Interviewer: The target is a DUF4440 domain-containing protein from a Deltaproteobacteria bacterium.
Target sequence: MHFRDKNLFVCVSAFAIIFSGCASNEPPDQQSELKTIIAKYNNAIVEAYKNQNFEYLTQVATEEELNKIGIIINSYRQSDQIMEAEIRKIDFREVKIDGDKAVVKTSEDWSYRWLNYKTGQEVEPPQDIHYELLYQVIKKDGKWLVDAVEEIKEGNKS
Starting binder sequence: SRRERIARQYEAAVRQMQRSIEEAIEELRAAGASEEEIQRAVRKIRKNYNYALRFLEREWLRAEEE

Structure prediction before any mutation:
């Protein structure tokens, strides 16, 4: 068999279709566009973790951000594990737009569990995690793309 | 345990980084790249992997707190 027959199944098209019908007669609103892109990014992340499929991320993230996520997911695969994630809540706390750049701060509640890659059996039960996040978003060729995501700590740092 | 899982993931990321650096150096030298070009590529690879390694370190610490 091939060295790395990566699962390139693109079975997430149905999820993208779910949101295509929500755009309606609302006037253009850059804050609304940014919130939509971040929601799509988070849904694409859930798919990438579960199915190791990055195609949806290419539509909502820069290549630099994709590379970072790909490294993390590959380390999970090399350990025979898959993270199955659920988004419990996203609160948008701040949206700042400056030309073709934007910063969005969120408070997010997630639940993660871990499955064995080969059997699909749960190896660690769901764990709730809260994040305070900062998204750096850039407009490239008329489209907003997530360029970086960082965890905010009180007192701020790294 | 969760810490053992995260440690395995961290080790996998370190091995990937080392392999990626070695491959990049081999490819760039074969292509006639200068030492400066090689060092820029290595720094970019390290930067991308440092993000993943720091993420996994935070997850390891989070597992201890719980």
């Amino acid at each position: 068999m091939h060295f790395r027959d990566k699962n390139l199944f693109v079975c997430v098209s149905a999820f993208a279709i779910i949101f295509s019908g929500c755009a309606s007669n609302e006037p253009p609103d850059q804050q609304s566009e940014l919130k939509t892109i971040i929601a799509k990014y988070n849904n694409a992340i859930v798919e990438a973790y579960k199915n190791q499929n990055f195609e949806y991320l290419t539509q909502v993230a820069t290549e630099e951000e994709l590379n970072k996520i790909g490294i993390i997911i590959n380390s999970y695969r090399q350990s025979d594990q898959i993270m199955e994630a659920e988004i419990r809540k996203i609160d948008f706390r701040e949206v700042k737009i400056d030309g073709d750049k934007a910063v969005v701060k969120t408070s997010e509640d997630w639940s993660y569990r871990w499955l064995n890659y080969k059997t699909g059996q749960e190896v660690e039960p769901p764990q709730d995690i809260h994040y305070e996040l900062l998204y750096q978003v850039i407009k490239k060729d008329g489209k907003w793309l997530v360029d970086a995501v960082e965890e905010i700590k009180e007192g701020n740092k790294s | 345990s969760r810490r053992e899982r995260i440690a395995r993931q961290y080790e996998a990321a370190v091995r990937q980084m080392q392999r990626s650096i070695e491959e990049a150096i081999e490819e760039l030298r074969a292509a006639g790249a200068s030492e400066e070009e090689i060092q820029r590529a290595v720094r970019k690879i390290r930067k991308n992997y440092n993000y993943a390694l720091r993420f996994l370190e935070r997850e390891w610490l989070r597992a201890e707190e719980e």
Every structure and every outcome discussed here is computed; none comes from a laboratory measurement.

Interviewer: The first trial is p.Trp60Tyr + p.Leu61Glu, near the end of the binder's helix 2. What do the old residues do there?

Designer: Neither binder residue has a steady contact with the target. The pair leaves predicted affinity essentially unchanged, so the starting design remains the current lead. Tyr60 and Glu61 don't reach the target either, which probably explains the flat result.

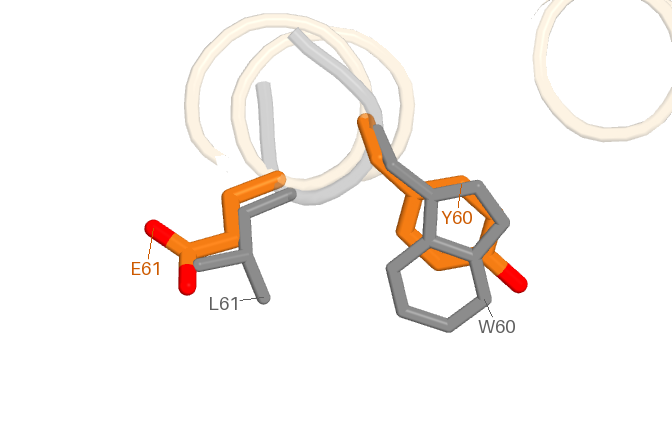
Close-up of p.Trp60Tyr + p.Leu61Glu, with old side chains gray and new ones orange; no target residue, which would be blue, is close enough to be drawn. Here and below, any dashes link polar atoms that lie close in one sampled model; only those that persist from model to model count as bonds in the text.

Interviewer: Next is p.Lys44Glu + p.Glu57Ile, also on helix 2. One substitution reverses a charge and the other removes one. Does the target notice?

Designer: In the current lead, neither Lys44 nor Glu57 holds a steady contact with the target. The model sees no real difference in binding, and the lead stays as it is. The new Glu44 and Ile57 make no steady contact either, so there is little at the interface for them to alter.

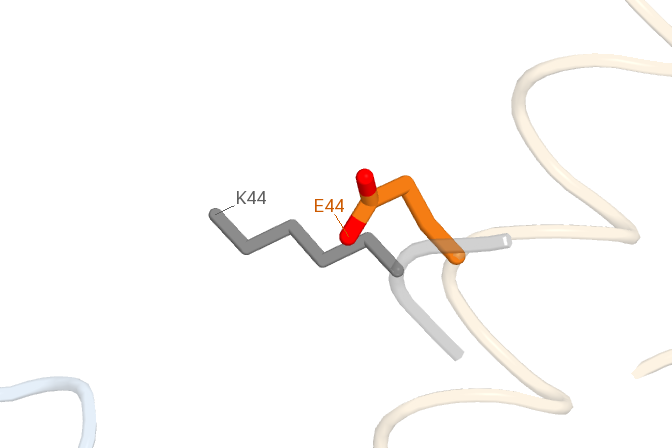
Close-up of p.Lys44Glu + p.Glu57Ile; no target residue is close enough to be drawn.

Interviewer: Then p.Arg5Lys + p.Phe55Ala, one substitution on each helix. What is at stake?

Designer: The binder's Arg5, on helix 1, forms a salt bridge with the target's Glu124 and lies against Gln81 and Trp114. Phe55, on helix 2, rests on the target's Ile72. Together the substitutions are predicted to destabilize the complex strongly, and they are dropped. The model no longer settles on a trustworthy arrangement, so no new contacts can be read. Lysine keeps the positive charge, while alanine gives up most of the bulk facing Ile72. Either could matter, and this trial can't separate them.

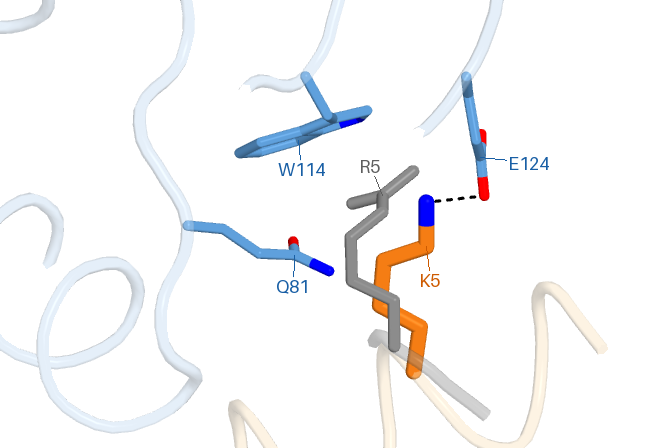
Close-up of p.Arg5Lys, with the target's Gln81, Trp114 and Glu124 drawn.

Interviewer: p.Tyr49Trp comes alone. It trades one aromatic residue for a larger one on helix 2.

Designer: Tyr49 of the binder packs against the target's Ile71. With tryptophan there, the complex is far less likely to form, by the model, and tyrosine stays. The predicted placement again becomes too uncertain to read contacts from. My inference is that the space beside Ile71 suits a tyrosine-sized ring but not the bulkier tryptophan.

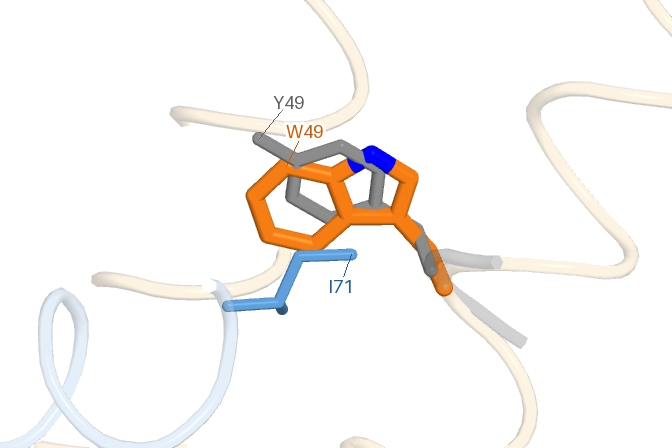
Close-up of p.Tyr49Trp, with the target's Ile71 drawn.

Interviewer: What about p.Ala52Val + p.Phe55Leu? Both sit on the same helix and face the target's isoleucines.

Designer: Yes, Ala52 packs on Ile71 and Phe55 on Ile72. The pair is computed to be favorable, so both substitutions carry forward into a new current lead. Val52 now covers both Ile71 and Ile72, while Leu55 only grazes Ile72. Valine's extra nonpolar surface against two isoleucines is a plausible reason, but the two changes arrive together and neither can claim the gain.

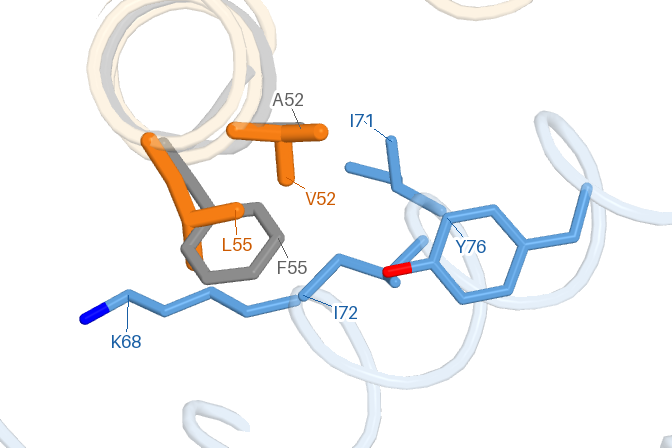
Close-up of p.Ala52Val + p.Phe55Leu, with the target's Lys68, Ile71, Ile72 and Tyr76 drawn.

Interviewer: The next trial returns to position 55 with p.Leu55Tyr + p.Glu59Met. What does Glu59 touch?

Designer: The binder's Glu59 lightly touches the target's Tyr112, Ile129 and Tyr131, and Leu55 has its slight touch on Ile72. The pair is predicted to destabilize the complex, so Leu55 and Glu59 remain. Tyr55 brushes Tyr76 and Tyr131 instead, and Met59 packs on Ile129. Elsewhere, the binder's Arg19 gains a hydrogen bond to the target's Gln78 while Gln9 loses one to Gln81. These contacts don't explain the decline, and the two effects can't be told apart.

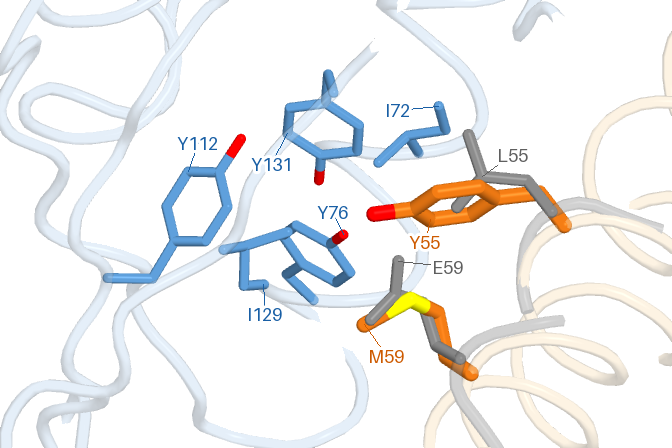
Close-up of p.Leu55Tyr + p.Glu59Met, with the target's Ile72, Tyr76, Tyr112, Ile129 and Tyr131 drawn.

Interviewer: p.Tyr51Val swaps a polar aromatic residue for a small nonpolar one. What does Tyr51 contribute?

Designer: It lies against the target's Lys68, and its side chain hydrogen-bonds to the backbone of Val149. Predicted affinity decreases with valine, and Tyr51 is kept. Val51 has no steady contact with the target. Valine's side chain cannot form a hydrogen bond, so losing that bond along with the packing is the likely cause.

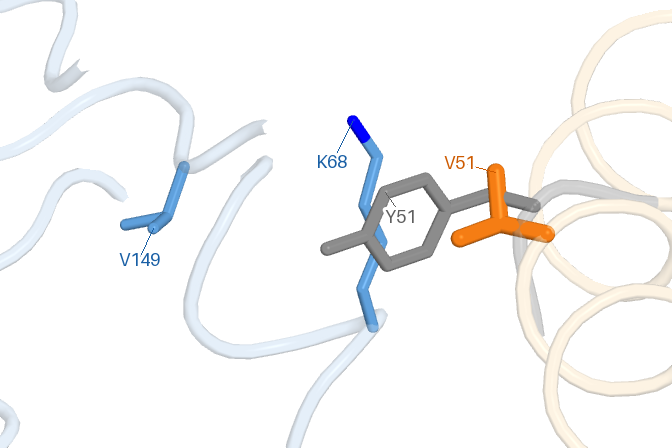
Close-up of p.Tyr51Val, with the target's Lys68 and Val149 drawn.

Interviewer: Over to helix 1 for p.Arg8Gln + p.Ala13Phe. Where do those residues stand?

Designer: Arg8 uses its backbone to hydrogen-bond with the target's Ser79, and Ala13 just reaches Ser75. This pair is computed to be strongly unfavorable, so neither substitution is adopted. Oddly, the contacts look richer: Gln8 hydrogen-bonds to Gln81, Phe13 packs on Ile71, Ile72 and Ser75, and the backbone of the binder's Gln9 bonds to Ser75. The contact list therefore doesn't account for the loss. A large phenylalanine in place of a small alanine may crowd the interface, but the trial doesn't isolate it.

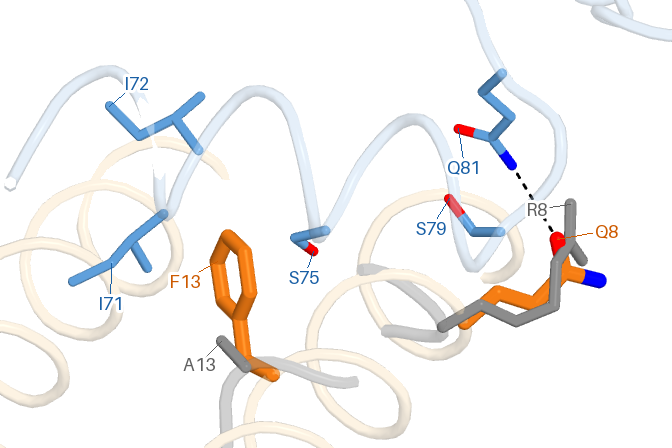
Close-up of p.Arg8Gln + p.Ala13Phe, with the target's Ile71, Ile72, Ser75, Ser79 and Gln81 drawn.

Interviewer: Now p.Asn48Glu + p.Arg58Tyr, back on helix 2. One adds a negative charge and the other removes a positive one.

Designer: Asn48 makes light contact with the target's Glu64, Asn67, Lys68 and Ile71, while Arg58 forms a salt bridge with Glu151. The double substitution is less likely to bind, by the model, and the current lead keeps both original residues. Glu48 does gain a hydrogen bond to Asn67, but Tyr58 merely grazes Glu151 and Lys153. The contacts don't show which change is responsible.

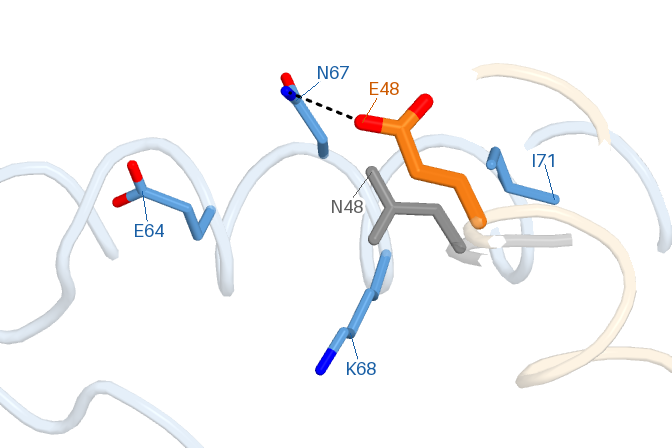
Close-up of p.Asn48Glu, with the target's Glu64, Asn67, Lys68 and Ile71 drawn.

Interviewer: p.Lys44Gly + p.Tyr49Phe revisits two positions. What does each do in the current lead?

Designer: Lys44 lightly touches the target's Glu64, and Tyr49 still packs on Ile71. The model rates the pair as neutral, so neither is carried forward. Gly44 has no steady contact, whereas Phe49 packs on Ile71 just as tyrosine does. That suggests the aromatic ring matters at position 49 more than tyrosine's hydroxyl does.

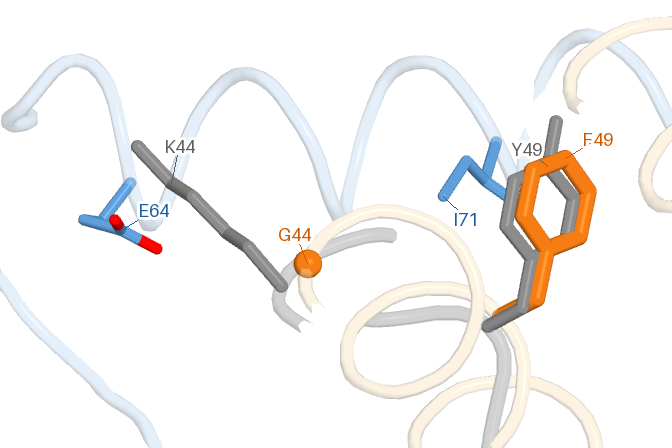
Close-up of p.Lys44Gly + p.Tyr49Phe, with the target's Glu64 and Ile71 drawn.

Interviewer: On helix 1, p.Ala12Met puts a longer nonpolar side chain where a small one packs on the target's Ser75. Does the extra length help?

Designer: Predicted affinity holds steady, and Ala12 stays. Met12 packs on the target's Gln78 and Ser79 rather than Ser75. Exchanging one set of polar neighbors for another probably gives a nonpolar side chain little to gain.

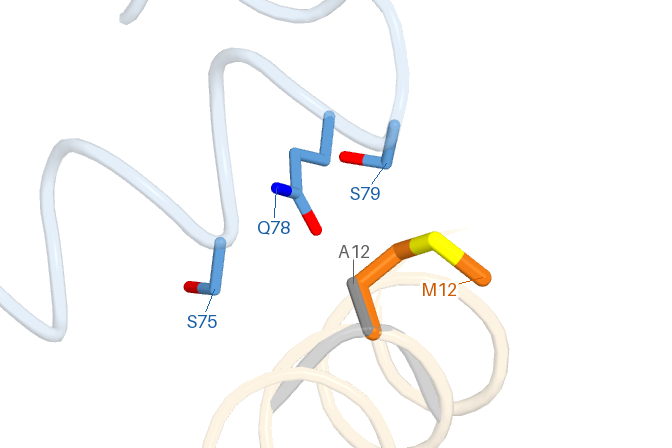
Close-up of p.Ala12Met, with the target's Ser75, Gln78 and Ser79 drawn.

Interviewer: p.Arg15Glu reverses a charge on the same helix. Is Arg15 near anything on the target?

Designer: It has no steady contact there. The substitution is computed to be neither favorable nor unfavorable, so arginine remains. Glu15 finds no steady partner either, and a charge this far from the target probably has little influence.

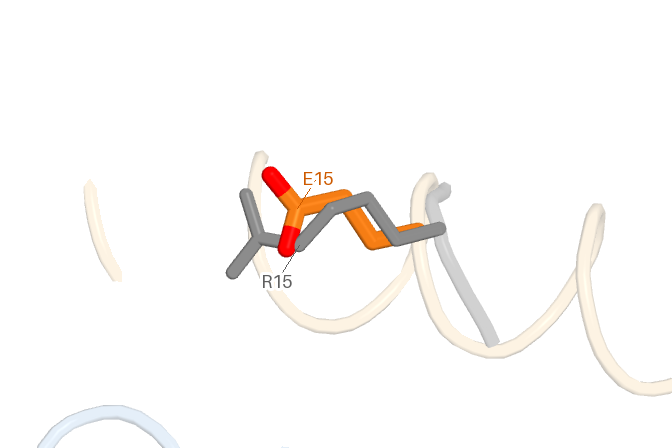
Close-up of p.Arg15Glu; no target residue is close enough to be drawn.

Interviewer: p.Glu59Leu tests position 59 by itself. Glu59 still skims the target's Tyr112, Ile129 and Tyr131, so what does leucine do?

Designer: It is predicted to destabilize the complex severely, and Glu59 stays. The modelled placement is too uncertain to assign contacts to Leu59. Since methionine also appeared here in an unfavorable pair, the position probably prefers a charged side chain to a nonpolar one, despite the nearby isoleucine.

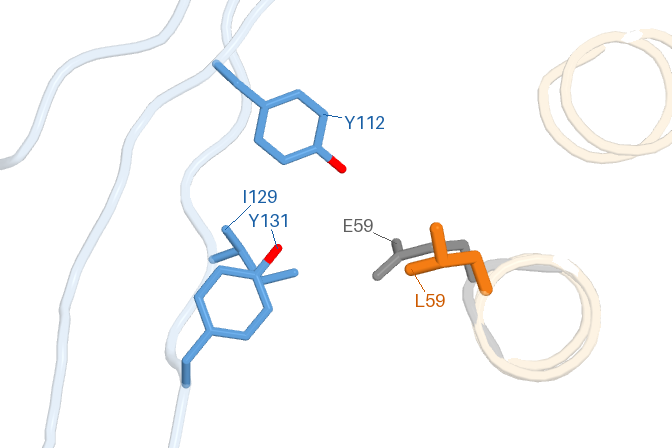
Close-up of p.Glu59Leu, with the target's Tyr112, Ile129 and Tyr131 drawn.

Interviewer: Next is p.Leu56Phe, on helix 2. Does Leu56 reach the target?

Designer: Not steadily. Phenylalanine at this position is predicted to stabilize the complex, so it joins Val52 and Leu55 in the current lead. Phe56 packs on the target's Ser75 and Tyr76, although the binder's Gln9 loses its hydrogen bond to Gln81. The larger aromatic side chain likely supplies contact with Tyr76 that leucine lacks, and here the gain belongs to a single substitution.

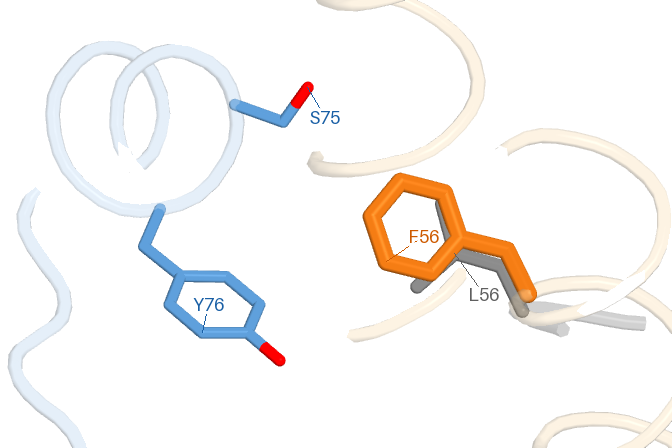
Close-up of p.Leu56Phe, with the target's Ser75 and Tyr76 drawn.

Interviewer: p.Arg58Gln removes the positive charge at 58 without adding an aromatic ring. What is Arg58 doing now?

Designer: In this lead it only grazes the target's Glu151. The model finds the two versions about equally likely to bind, and arginine is retained. Gln58 has no steady contact, so the light touch it replaces seems to be worth little.

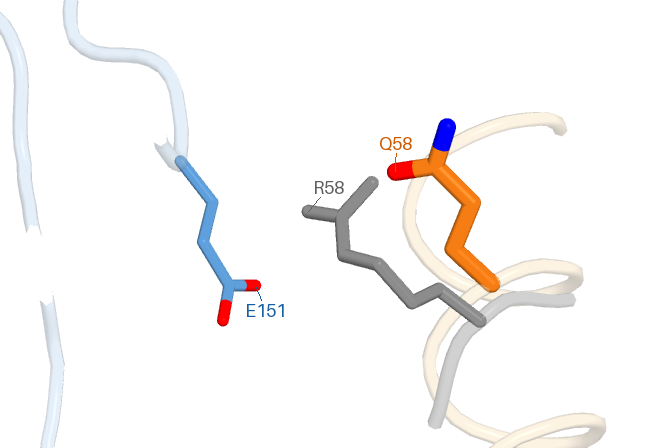
Close-up of p.Arg58Gln, with the target's Glu151 drawn.

Interviewer: Position 44 returns with p.Lys44Arg, which keeps the positive charge. Does Lys44 have a partner at this stage?

Designer: No steady one. The substitution makes no appreciable difference to predicted affinity, so lysine stays. Arg44 lightly touches the target's Asn67. With the charge preserved and so little contact gained, a flat result is unsurprising.

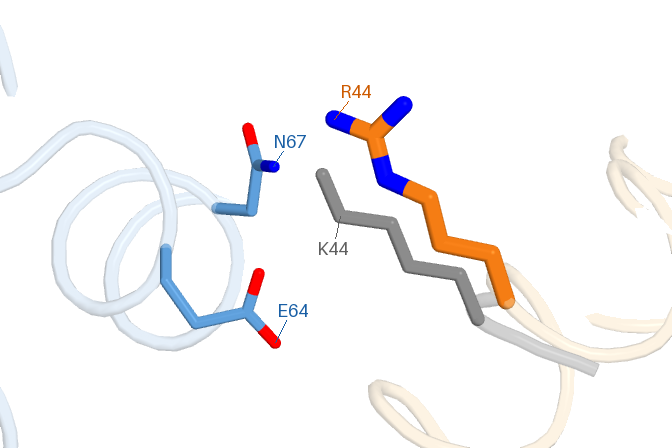
Close-up of p.Lys44Arg, with the target's Glu64 and Asn67 drawn.

Interviewer: p.Asn48Asp comes alone. Asn48 still has light contact with the target's Glu64, Asn67, Lys68 and Ile71. What does the negative charge do?

Designer: Predicted affinity increases, and Asp48 enters the current lead. The contacts don't explain why: Asp48 sits close to Glu64, and two negative charges should repel. Its benefit is a computed result without a clear cause.

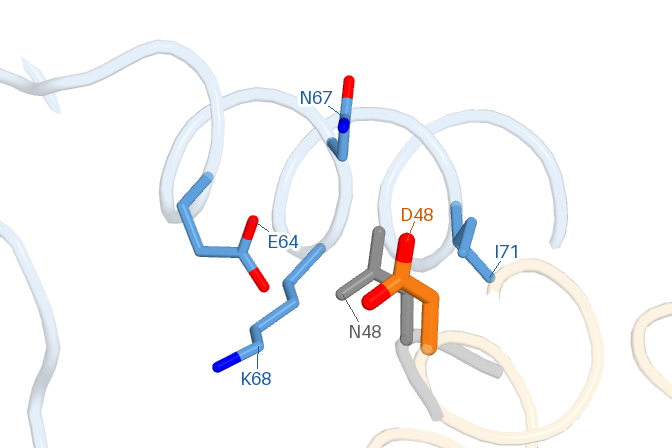
Close-up of p.Asn48Asp, with the target's Glu64, Asn67, Lys68 and Ile71 drawn.

Interviewer: p.Gln9Asn + p.Gln16Gly alters two contact residues on helix 1. What might be lost?

Designer: Gln9 packs on the target's Tyr76 and Trp114. Gln16 packs on Asn74 and hydrogen-bonds to Asn74 and Ser75. Even so, the pair is predicted to leave the complex about as stable as before, and both glutamines remain. The binder shifts on the target: Asn9 packs on Tyr76 and hydrogen-bonds to Ser79 and Gln81, Gly16 loses steady contact, Ala12 packs on Ser75, and Phe56 packs on Ile72. The new contacts may offset the lost ones.

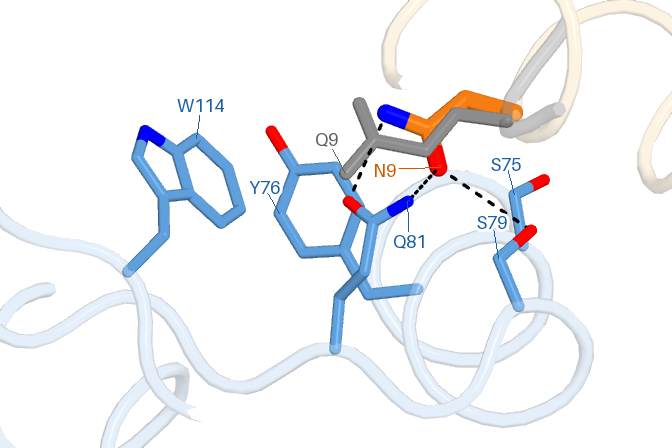
Close-up of p.Gln9Asn, with the target's Ser75, Tyr76, Ser79, Gln81 and Trp114 drawn.

Interviewer: And p.Glu26Arg, toward the far end of helix 1?

Designer: Glu26 has no steady contact with the target. Reversing its charge has no meaningful effect on predicted binding, so glutamate stays. Arg26 doesn't make steady contact either, which fits a position away from the interface.

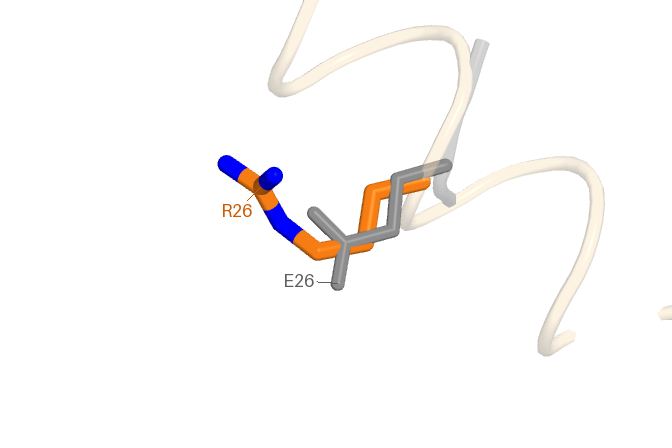
Close-up of p.Glu26Arg; no target residue is close enough to be drawn.

Interviewer: Which design stands as the overall best?

Designer: The one carrying p.Asn48Asp + p.Ala52Val + p.Phe55Leu + p.Leu56Phe. It is predicted to bind far better than the starting design.
Final binder sequence: SRRERIARQYEAAVRQMQRSIEEAIEELRAAGASEEEIQRAVRKIRKDYNYVLRLFEREWLRAEEE

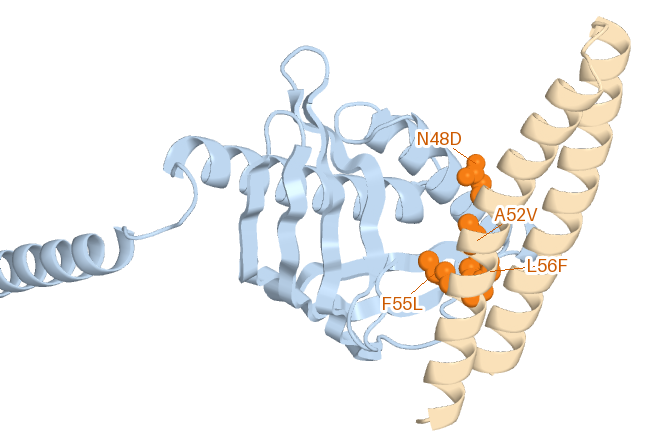
The whole final complex, with the target pale blue, the binder pale orange and the side chains that differ from the start shown as orange spheres.

Interviewer: So what does this target want from a binder?

Designer: The predictions favor a helix 2 that covers the target's Ile71, Ile72 and Tyr76. Position 49 wants a tyrosine-sized aromatic residue, since phenylalanine is tolerated in a pair but tryptophan is not. Phenylalanine at 56 helps by itself. Valine at 52 and leucine at 55 help as a pair, with their shares unknown. Tyrosine at 51 is worth keeping for its hydrogen bond to the backbone of Val149, and aspartate at 48 is favored for reasons the contacts leave open.

Charged contacts frame that center. In the final model, the binder's Arg5 pairs with the target's Glu124, Arg62 with Glu151 and Lys44 with Glu64. Arg62 is never varied, Arg5 changes only alongside Phe55, and position 44 tolerates every replacement tried in earlier leads, so the value of these pairs remains uncertain.

The predictions advise against tryptophan at 49, valine at 51 and leucine at 59, where glutamate is the safer choice. They also disfavor combining glutamine at 8 with phenylalanine at 13, though the culprit is unresolved. More contacts don't guarantee a better prediction, and changes at positions that don't touch the target, such as 15 and 26, offer little.